The target is a DUF262 domain-containing protein from Bacteroidales.

Target sequence: MEEKDFNNLDGQEIEQEDTSSGVLITQPFSPNDIKLSNPPMNLGDLIDMIQYDWIDFHTEYQRNEDLWSPGKQSRLIESAMLGLRLPAFYFEEVTRRHWKIIDGLQRCCAIRNFCVNESLELCELEFLDFNGKKFSDLPFDLKRDIRMLPVTVNLLNSGVPDKVKYILFKRLNTGGMELKPQEIRNAVFQGKAIELVKELAVNSAFLKATGHKIPTKRMQDQDFVTRFMAFYLLGYENYEPDLDNFMNTCLEMINHGKISEEDINHMKKDFTRGMELAYEIFGNDAFRKRESVTDNRRPINKAYFEVIAVTLAKVDENDSVLILAHKELFRTNLIAEMNRNRSYNYSFSGGTGQPDNVKRRFSRFAEILRKSINNETI

Starting binder sequence: MSKFFANRSNKYAEKFLKRLLKMLKEDPEQFRKFFNRYLGGDDGDDDDFPSDEEYREFKSSLRSYAQQR

Structure prediction before any mutation:
């Protein structure tokens, strides 16, 4: 299967980034480490749960139901009639009567459409002569065989930490479209943290400083904001790979009350101030790499946004006056460093999740700022 | 008990088993396409294939299931 150019067109506004850390994740949970129960179930049990609306087809990941053709749905039903076992289902048990689908959405749709709603008529069957039939049209023995088909159900109990759920969802790659990390975070880290992300993503200073060029599609704007929040609240000095884990830790800490309301409110004010300052310094060139004064405007670079946004958000009032007084020197010094320092330049594009690259981009940017406000060239 | 086959003794399952065994022997490409179309997960269109290891397991399971009958 091949990705189409439209995804690449969205990337024209945002520079491609290799976020690899080069370091193995030392704190992962695998699906084997997650304690899943395996209740014994037949397909008839699942049909009954769908009929009573105990199965939740709505996903926070904004995935589409009913992506399968009628023929593909019919072949799943044909499998059940013939005694082929179906791939395992994964659910999260929110309550006894509320199971969210983790994996198996399209299979559940086919089962619902044929066995519960009877909106599907069988078609394109390869082995059986039941094209045109609905479930109620089948011989009783065949209906019984469908209901008696054993199914493998993996049930994630309530109480599993959100970071563990994130890992499971990321590895299962559910649905017909891969979910982006921020789409998974939106679903998994529901609460105060995600509401804060959404609030900052529509902040007028942020939109102005980015020239309204960060797409809302696939939650790309919220991804930028989450990255800011993690580095602002936790600090690059405390970075632990990988970038997803670092960002997830921040969201988890906010949801569990480990970041004070005072610190959150301070961050919101600093975010606005930092975005205003970025626009005053760079105008429409903010967050874009530049290696010479004559370069064409590049796409927005996420790692550069991270460094600029966090650094400027933490500048005090005295330094903000000095930065503005020396803004042309600051811009010139930034271009010179990007041109002359290959490892600094690379830290915004390749291996951006490597601890040395995180430290390098933050510390070099801060040094350039310090020199610029002291009226020094680099 | 088989990872892939439920125990069935009706006439439909018997015809199906015979056709699968013939397909495996005489047209392995068609058999692989059947496996992909019927035992693929939710995650893609018809071009999305299960692993070669899963495919080998399926072939072994089919032979074992047929022999037990």
């Amino acid at each position: 299967m091949e990705e189409k150019d439209f995804n690449n067109l969205d990337g024209q506004e945002i520079e491609q980034e290799d976020t690899s850390s080069g370091v193995l994740i030392t704190q992962p949970f695998s699906p084997n480490d997650i304690k899943l129960s395996n209740p014994p179930m037949n397909l008839g049990d699942l049909i009954d749960m769908i009929q009573y609306d105990w199965i939740d087809f709505h996903t926070e990941y904004q995935r589409n139901e009913d992506l399968w053709s009628p023929g593909k749905q019919s072949r799943l039903i044909e499998s059940a009639m013939l005694g082929l076992r179906l791939p395992a289902f994964y659910f999260e048990e929110v309550t006894r009567r509320h199971w969210k689908i983790i994996d198996g959405l399209q299979r559940c749709c086919a089962i619902r459409n044929f066995c519960v709603n009877e909106s599907l008529e069988l078609c394109e069957l390869e082995f059986l002569d039941f094209n045109g039939k609905k479930f109620s049209d089948l011989p009783f023995d065949l209906k019984r065989d469908i209901r008696m088909l054993p199914v493998t159900v993996n049930l994630l109990n309530s109480g599993v930490p959100d970071k563990v759920k994130y890992i499971l969802f990321k590895r299962l790659n559910t649905g017909g479209m891969e979910l982006k990390p921020q789409e998974i975070r939106n679903a998994v880290f529901q609460g105060k943290a995600i509401e804060l992300v959404k609030e900052l993503a529509v902040n007028s200073a942020f939109l102005k400083a980015t020239g309204h060029k960060i797409p809302t599609k696939r939650m790309q704007d919220q991804d930028f904001v989450t990255r800011f929040m993690a580095f602002y609240l936790l600090g690059y000095e405390n970075y632990e790979p990988d970038l997803d884990n670092f960002m997830n830790t921040c969201l988890e800490m906010i949801n569990h009350g480990k970041i004070s309301e005072e610190d959150i409110n301070h961050m919101k004010k600093d975010f606005t101030r930092g975005m205003e300052l970025a626009y005053e310094i760079f105008g429409n060139d903010a967050f874009r790499k530049r290696e010479s004064v004559t370069d064409n405007r590049r796409p927005i670079n996420k790692a550069y946004f991270e460094v600029i946004a966090v650094t400027l958000a933490k500048v005090d009032e005295n330094d903000s006056v000095l930065i503005l007084a020396h803004k042309e020197l600051f811009r010139t010094n930034l271009i010179a460093e990007m041109n002359r320092n290959r490892s600094y330049n690379y830290s915004f594009s390749g291996g951006t999740g490597q601890p040395d690259n995180v430290k390098r981009r933050f510390s070099r940017f801060a040094e350039i700022l310090r020199k610029s406000i002291n009226n020094e060239t680099i | 008990m088989s990872k892939f086959f439920a125990n069935r003794s009706n006439k439909y399952a018997e015809k199906f088993l015979k056709r699968l065994l013939k397909m495996l022997k005489e047209d392995p490409e068609q058999f692989r396409k059947f496996f992909n179309r019927y035992l693929g997960g939710d995650d893609g269109d018809d071009d999305d294939f299960p692993s070669d290891e899963e495919y080998r397991e399926f072939k072994s399971s089919l032979r074992s299931y047929a022999q037990q009958r």

Every structure and every shift in binding described here comes from computation, and none has been checked by experiment.

The first step changes the binder's aspartate 43 to phenylalanine, in a loop where the aspartate has no lasting contact with the target. All told, the variant is predicted to bind much as before. The new ring rests against the target's Trp68, Leu76 and Pro87, and the binder shifts position. These contacts do not explain the lack of gain, and the starting design stays in place.

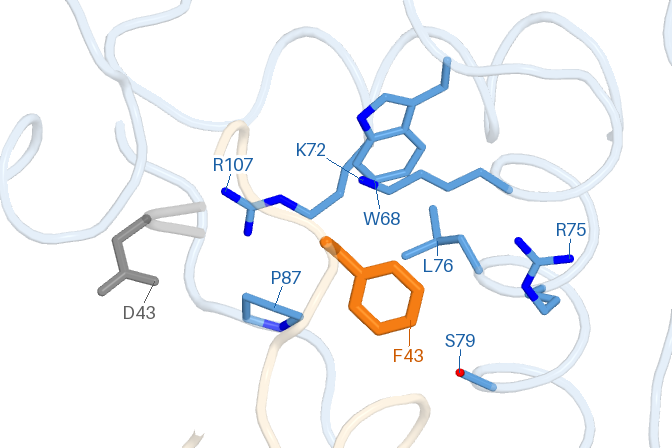
Aspartate 43 (gray) to phenylalanine (orange), with the old binder laid onto the new pose and target residues including Trp68, Leu76 and Pro87 in blue. Here and below, any dashes link polar atoms that lie close in one sampled model; only those that persist from model to model count as bonds in the text.

Next comes arginine 8 to glycine. This binder loop residue lies against the target's Gly83 and Asp145 and hydrogen bonds to the backbone of Ala80 and Asp145. The change weakens predicted binding. Glycine keeps none of these contacts, and a new backbone bond from binder Asn7 to target Gly83 apparently cannot replace them. Arg8 stays.

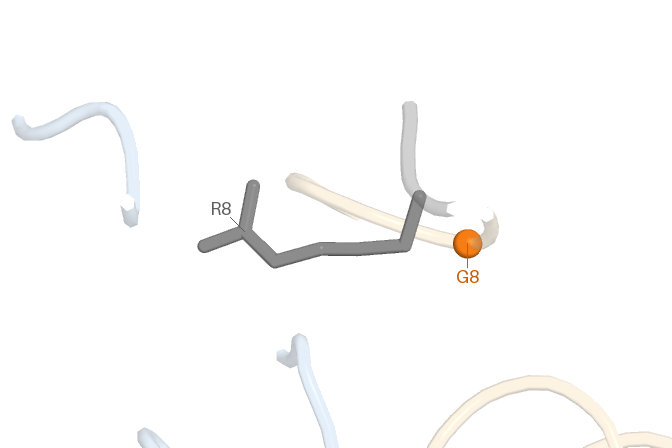
Arginine 8 to glycine, with the old binder laid onto the new pose.

In the binder's first helix, methionine 23 to tyrosine replaces a side chain that only grazes the target's Phe127. With this change, the binder is expected to grip about the same. The tyrosine finds no steady partner, and as the binder moves, its Phe5 and Ala6 gain contacts while its Tyr38 loses some. These may cancel out, and the change is set aside.

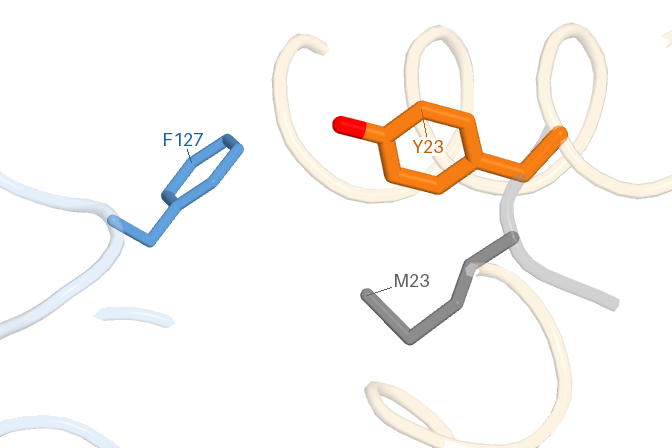
Methionine 23 to tyrosine, beside target Phe127.

The next step takes phenylalanine 4 to leucine, where the binder's loop forms a backbone-to-backbone hydrogen bond with target Arg85. Overall, this variant binds more weakly in the model. Leucine keeps the bond and even adds contact with target Leu84, but the binder shifts and its Tyr38 leaves target Phe127. The cost may lie in that rearrangement. Phe4 is retained.

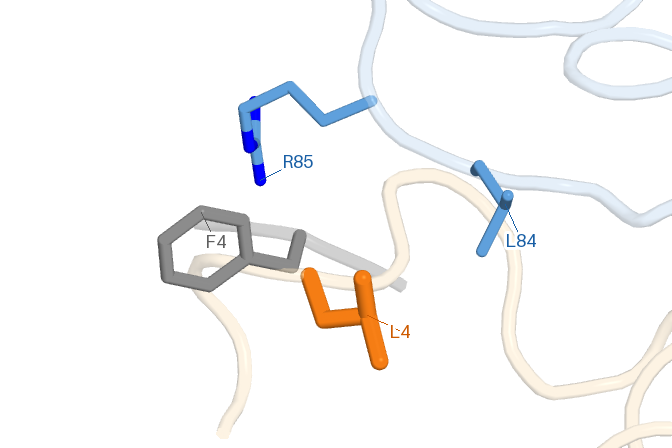
Phenylalanine 4 to leucine, with target Leu84 and Arg85.

Arginine 37 to alanine alters the binder's second helix, where the arginine forms a salt bridge with target Glu126 but also sits near the like charge of target Arg75. The change lowers computed binding. Alanine holds on to neither residue and the binder moves, suggesting that the salt bridge is worth more than the repulsion costs. Arg37 stays.

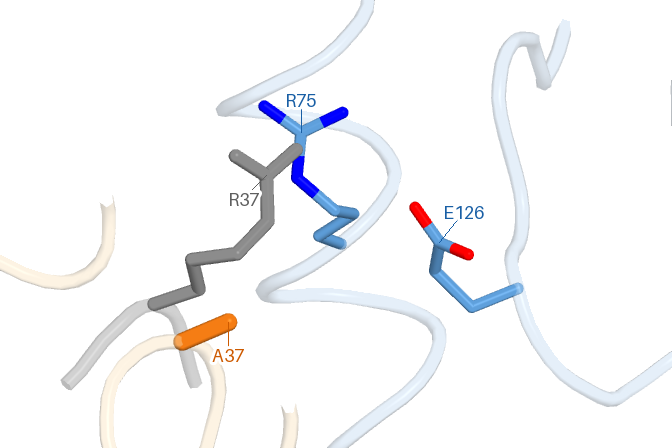
Arginine 37 to alanine, with target Arg75 and Glu126.

Back in the first helix, phenylalanine 16 to tyrosine adds a hydroxyl to a ring nestled against the target's Leu82, Leu84 and Phe127. With tyrosine here, the binder's predicted grip is far worse, and the change is dropped. The model cannot place the binder reliably, so no new contacts can be described. A plausible reason is that this oily patch offers the hydroxyl neither room nor a hydrogen-bonding partner.

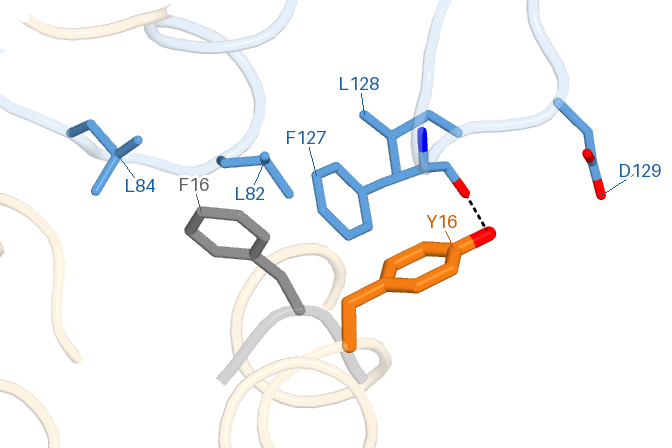
Phenylalanine 16 to tyrosine, with target residues including Leu82, Leu84 and Phe127.

One helical turn away, tyrosine 12 to histidine replaces a ring that covers the target's Leu128, Phe130 and Leu142. On balance, the variant is predicted to bind more weakly. Histidine reaches only Leu128, the binder shifts, and its Asn10 loses a hydrogen bond to target Asp145. The smaller, more polar ring probably covers this hydrophobic surface too poorly, and Tyr12 remains.

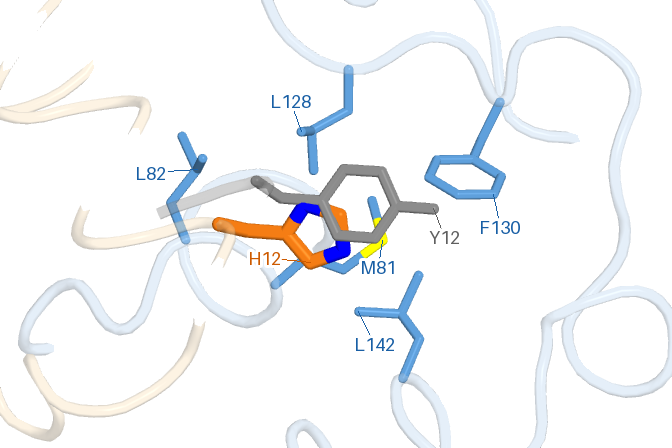
Tyrosine 12 to histidine, with target residues including Leu128, Phe130 and Leu142.

Phenylalanine 5 to isoleucine changes a binder loop residue that leans on target Leu84. This weakens modelled binding. Isoleucine merely brushes the target's Gly83, Leu84 and Arg85, and binder Tyr12 loses touch with target Phe130. Hydrophobicity alone seems insufficient here, perhaps because the branched side chain lacks the ring's reach. Phe5 is kept.

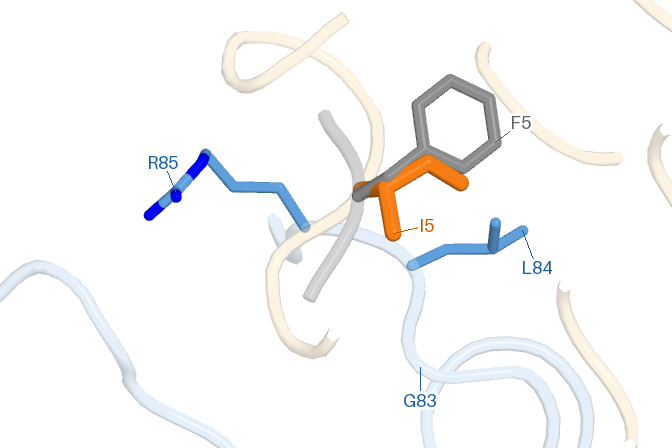
Phenylalanine 5 to isoleucine, with target Gly83, Leu84 and Arg85.

In the second helix, leucine 39 to phenylalanine replaces a residue in only glancing contact with target Arg85. With this change, the binder is predicted to grip better. The ring settles on target Leu84, while binder Arg8 gains a hydrogen bond to the backbone of target Met81. In the binder loop after the helix, Gly41 bonds to target Lys72 and Asp42 meets target Trp68. The larger side chain likely fills space that leucine leaves open. This becomes the best design so far, and later steps build on it.

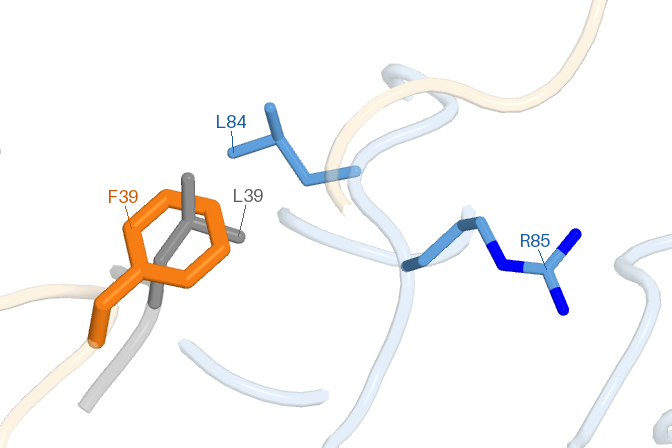
Leucine 39 to phenylalanine, with target Leu84 and Arg85.

The following step changes the binder's phenylalanine 16 to leucine, at the patch formed by target Leu82, Leu84 and Phe127. All told, the variant is expected to bind more weakly than the best design so far. Leucine touches the same residues, but binder Arg8 and Arg19 lose their bonds to the backbone of target Met81 and Glu126, respectively. Together with the tyrosine result, this suggests a site that suits both the shape and the nonpolar character of Phe16, which stays.

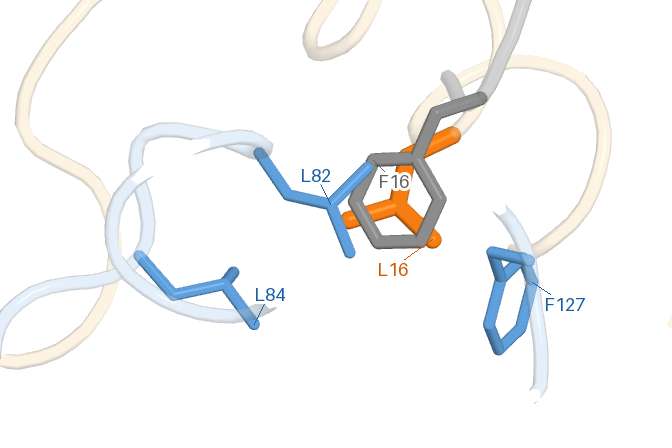
Phenylalanine 16 to leucine, with target Leu82, Leu84 and Phe127.

Tyrosine 12 to glutamine revisits the binder ring lying across target Leu128, Phe130 and Leu142. The change sharply weakens predicted binding and is discarded. Glutamine only skims the target's Met81, Leu82, Leu128 and Leu142. As with histidine, the likely problem is lost hydrophobic cover, made worse here by having no ring at all.

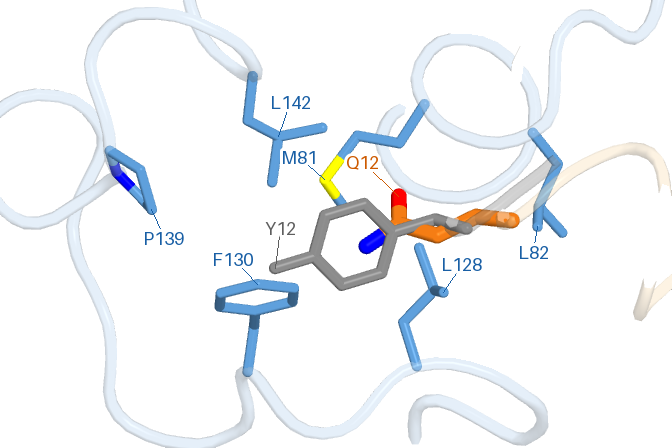
Tyrosine 12 to glutamine, with target residues including Leu82, Leu128, Phe130 and Leu142.

Next is tyrosine 38 to arginine, in the binder's second helix. The tyrosine rests against the target's Arg75, Glu126 and Phe127 and hydrogen bonds to its Glu78. With arginine, the binder grips better in the model. The new side chain forms salt bridges with target Glu78 and Glu126, hydrogen bonds to Ser79 and the backbone of Arg75, and lies along Arg75 and Leu84. Elsewhere, binder Asp42 engages target Gln106, and binder Phe58 reaches target Leu84. A long, positive side chain probably suits these acidic neighbors better than a neutral ring does. Arg38 joins Phe39 in the best design so far.

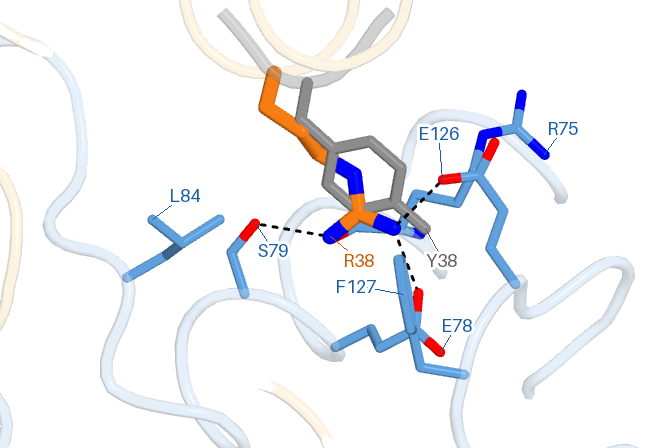
Tyrosine 38 to arginine, with target residues including Arg75, Glu78, Ser79 and Glu126.

Phenylalanine 4 to methionine returns to the binder loop residue whose backbone pairs with target Arg85. Overall, this variant is computed to bind more weakly than the best design so far. The backbone bond survives, so the contacts do not explain the loss. Phe4 stays.

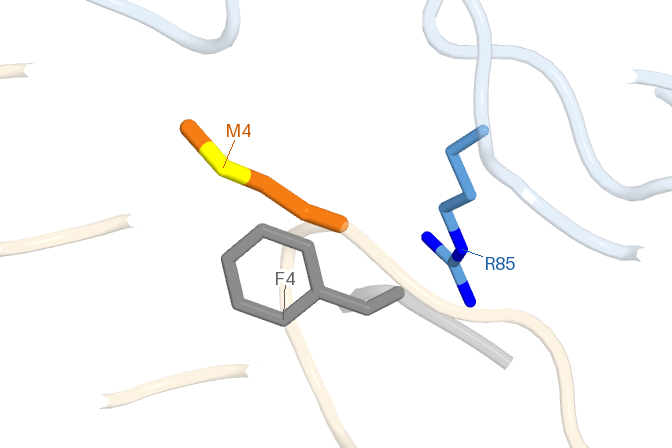
Phenylalanine 4 to methionine, beside target Arg85.

Further along that loop, arginine 8 to proline replaces the side chain that bonds to the target's backbone at Ala80 and Asp145 and lies against its Gly83. The change reduces predicted binding. Proline makes no lasting contact, and binder Phe34 and Arg38 come away from target Leu84. Since flexible glycine and rigid proline both fall short, the missing arginine side chain is the likely common cause. Arg8 is kept.

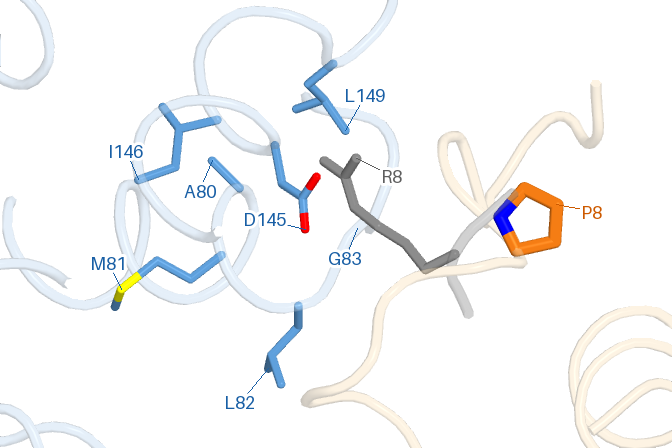
Arginine 8 to proline, with target residues including Ala80, Gly83 and Asp145.

Phenylalanine 4 to aspartate puts a negative charge where the binder's backbone pairs with target Arg85. With aspartate, the binder's expected grip is far worse. That pairing disappears, the binder shifts, and its Ser2, Phe5 and Ala6 lose contacts with target Arg85, Leu84 and Gly83, respectively. New contacts from the second helix do not compensate. A short, charged residue may unsettle a loop that leucine and methionine partly support and phenylalanine supports best. The change is dropped.

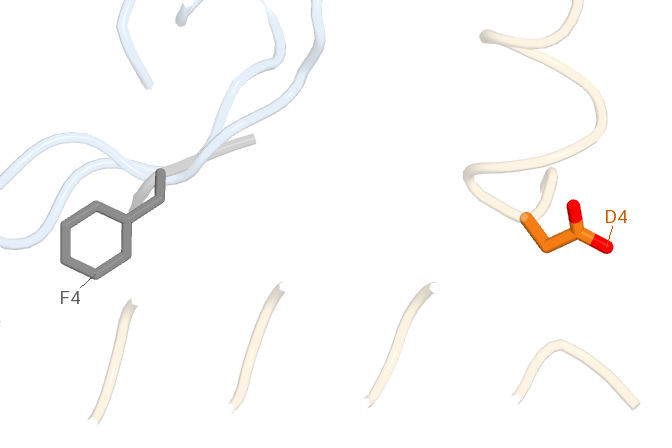
Phenylalanine 4 to aspartate, with the old binder laid onto the new pose.

Phenylalanine 49 to aspartate makes the same swap at a binder loop position with no steady target partner. All told, the variant is predicted to bind about as well as the best design so far. Aspartate also finds no partner, although binder Arg8 regains its bond to the backbone of target Met81. The position probably lies outside the interface, and the change is not carried forward.

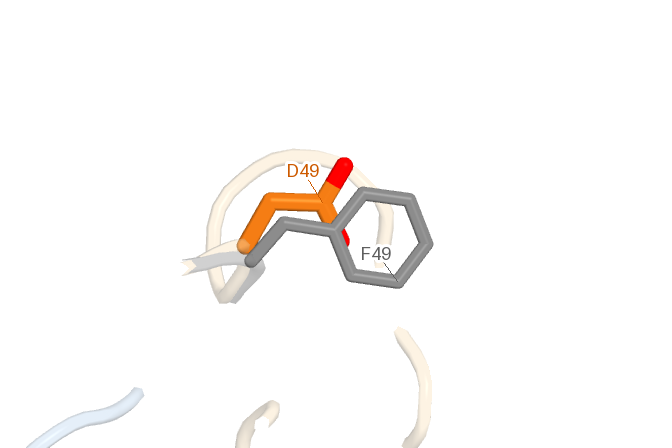
Phenylalanine 49 to aspartate in the binder.

The best design overall carries leucine 39 to phenylalanine and tyrosine 38 to arginine. It is predicted to bind far better than the starting design, with a confidently modelled interface.

Final binder sequence: MSKFFANRSNKYAEKFLKRLLKMLKEDPEQFRKFFNRRFGGDDGDDDDFPSDEEYREFKSSLRSYAQQR

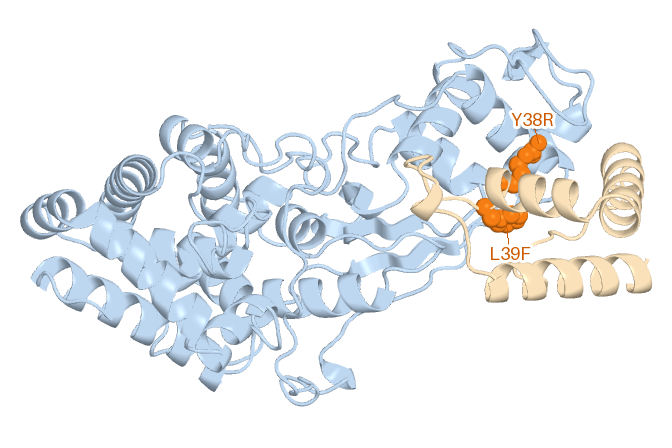
The whole final complex, with the target pale blue, the binder pale orange and the changed side chains, Arg38 and Phe39, as orange spheres.

Against this target, the predictions favor a binder that covers the hydrophobic surface with aromatic rings. Binder Tyr12 lies on target Leu128 and Phe130, binder Phe16 on target Leu82 and Phe127, and binder Phe5, Phe34 and Phe39 gather around target Leu84. Beside that surface they favor arginines: binder Arg37 and Arg38 for target Glu126, with Arg38 also reaching Glu78, and binder Arg8 for the target backbone at Ala80 and Asp145. They also favor keeping the backbone bonds from binder Phe4 and Ala6 to target Arg85 and Gly83, with phenylalanine the best residue tried at position 4.

The changes to avoid, by these predictions, are smaller or more polar replacements for the binder's rings at 4, 5, 12 and 16, above all aspartate at 4, glutamine at 12 and tyrosine at 16, along with removal of the arginines at 8 and 37. The swaps tried at binder positions 23, 43 and 49 offer no clear predicted benefit, even where they add contacts.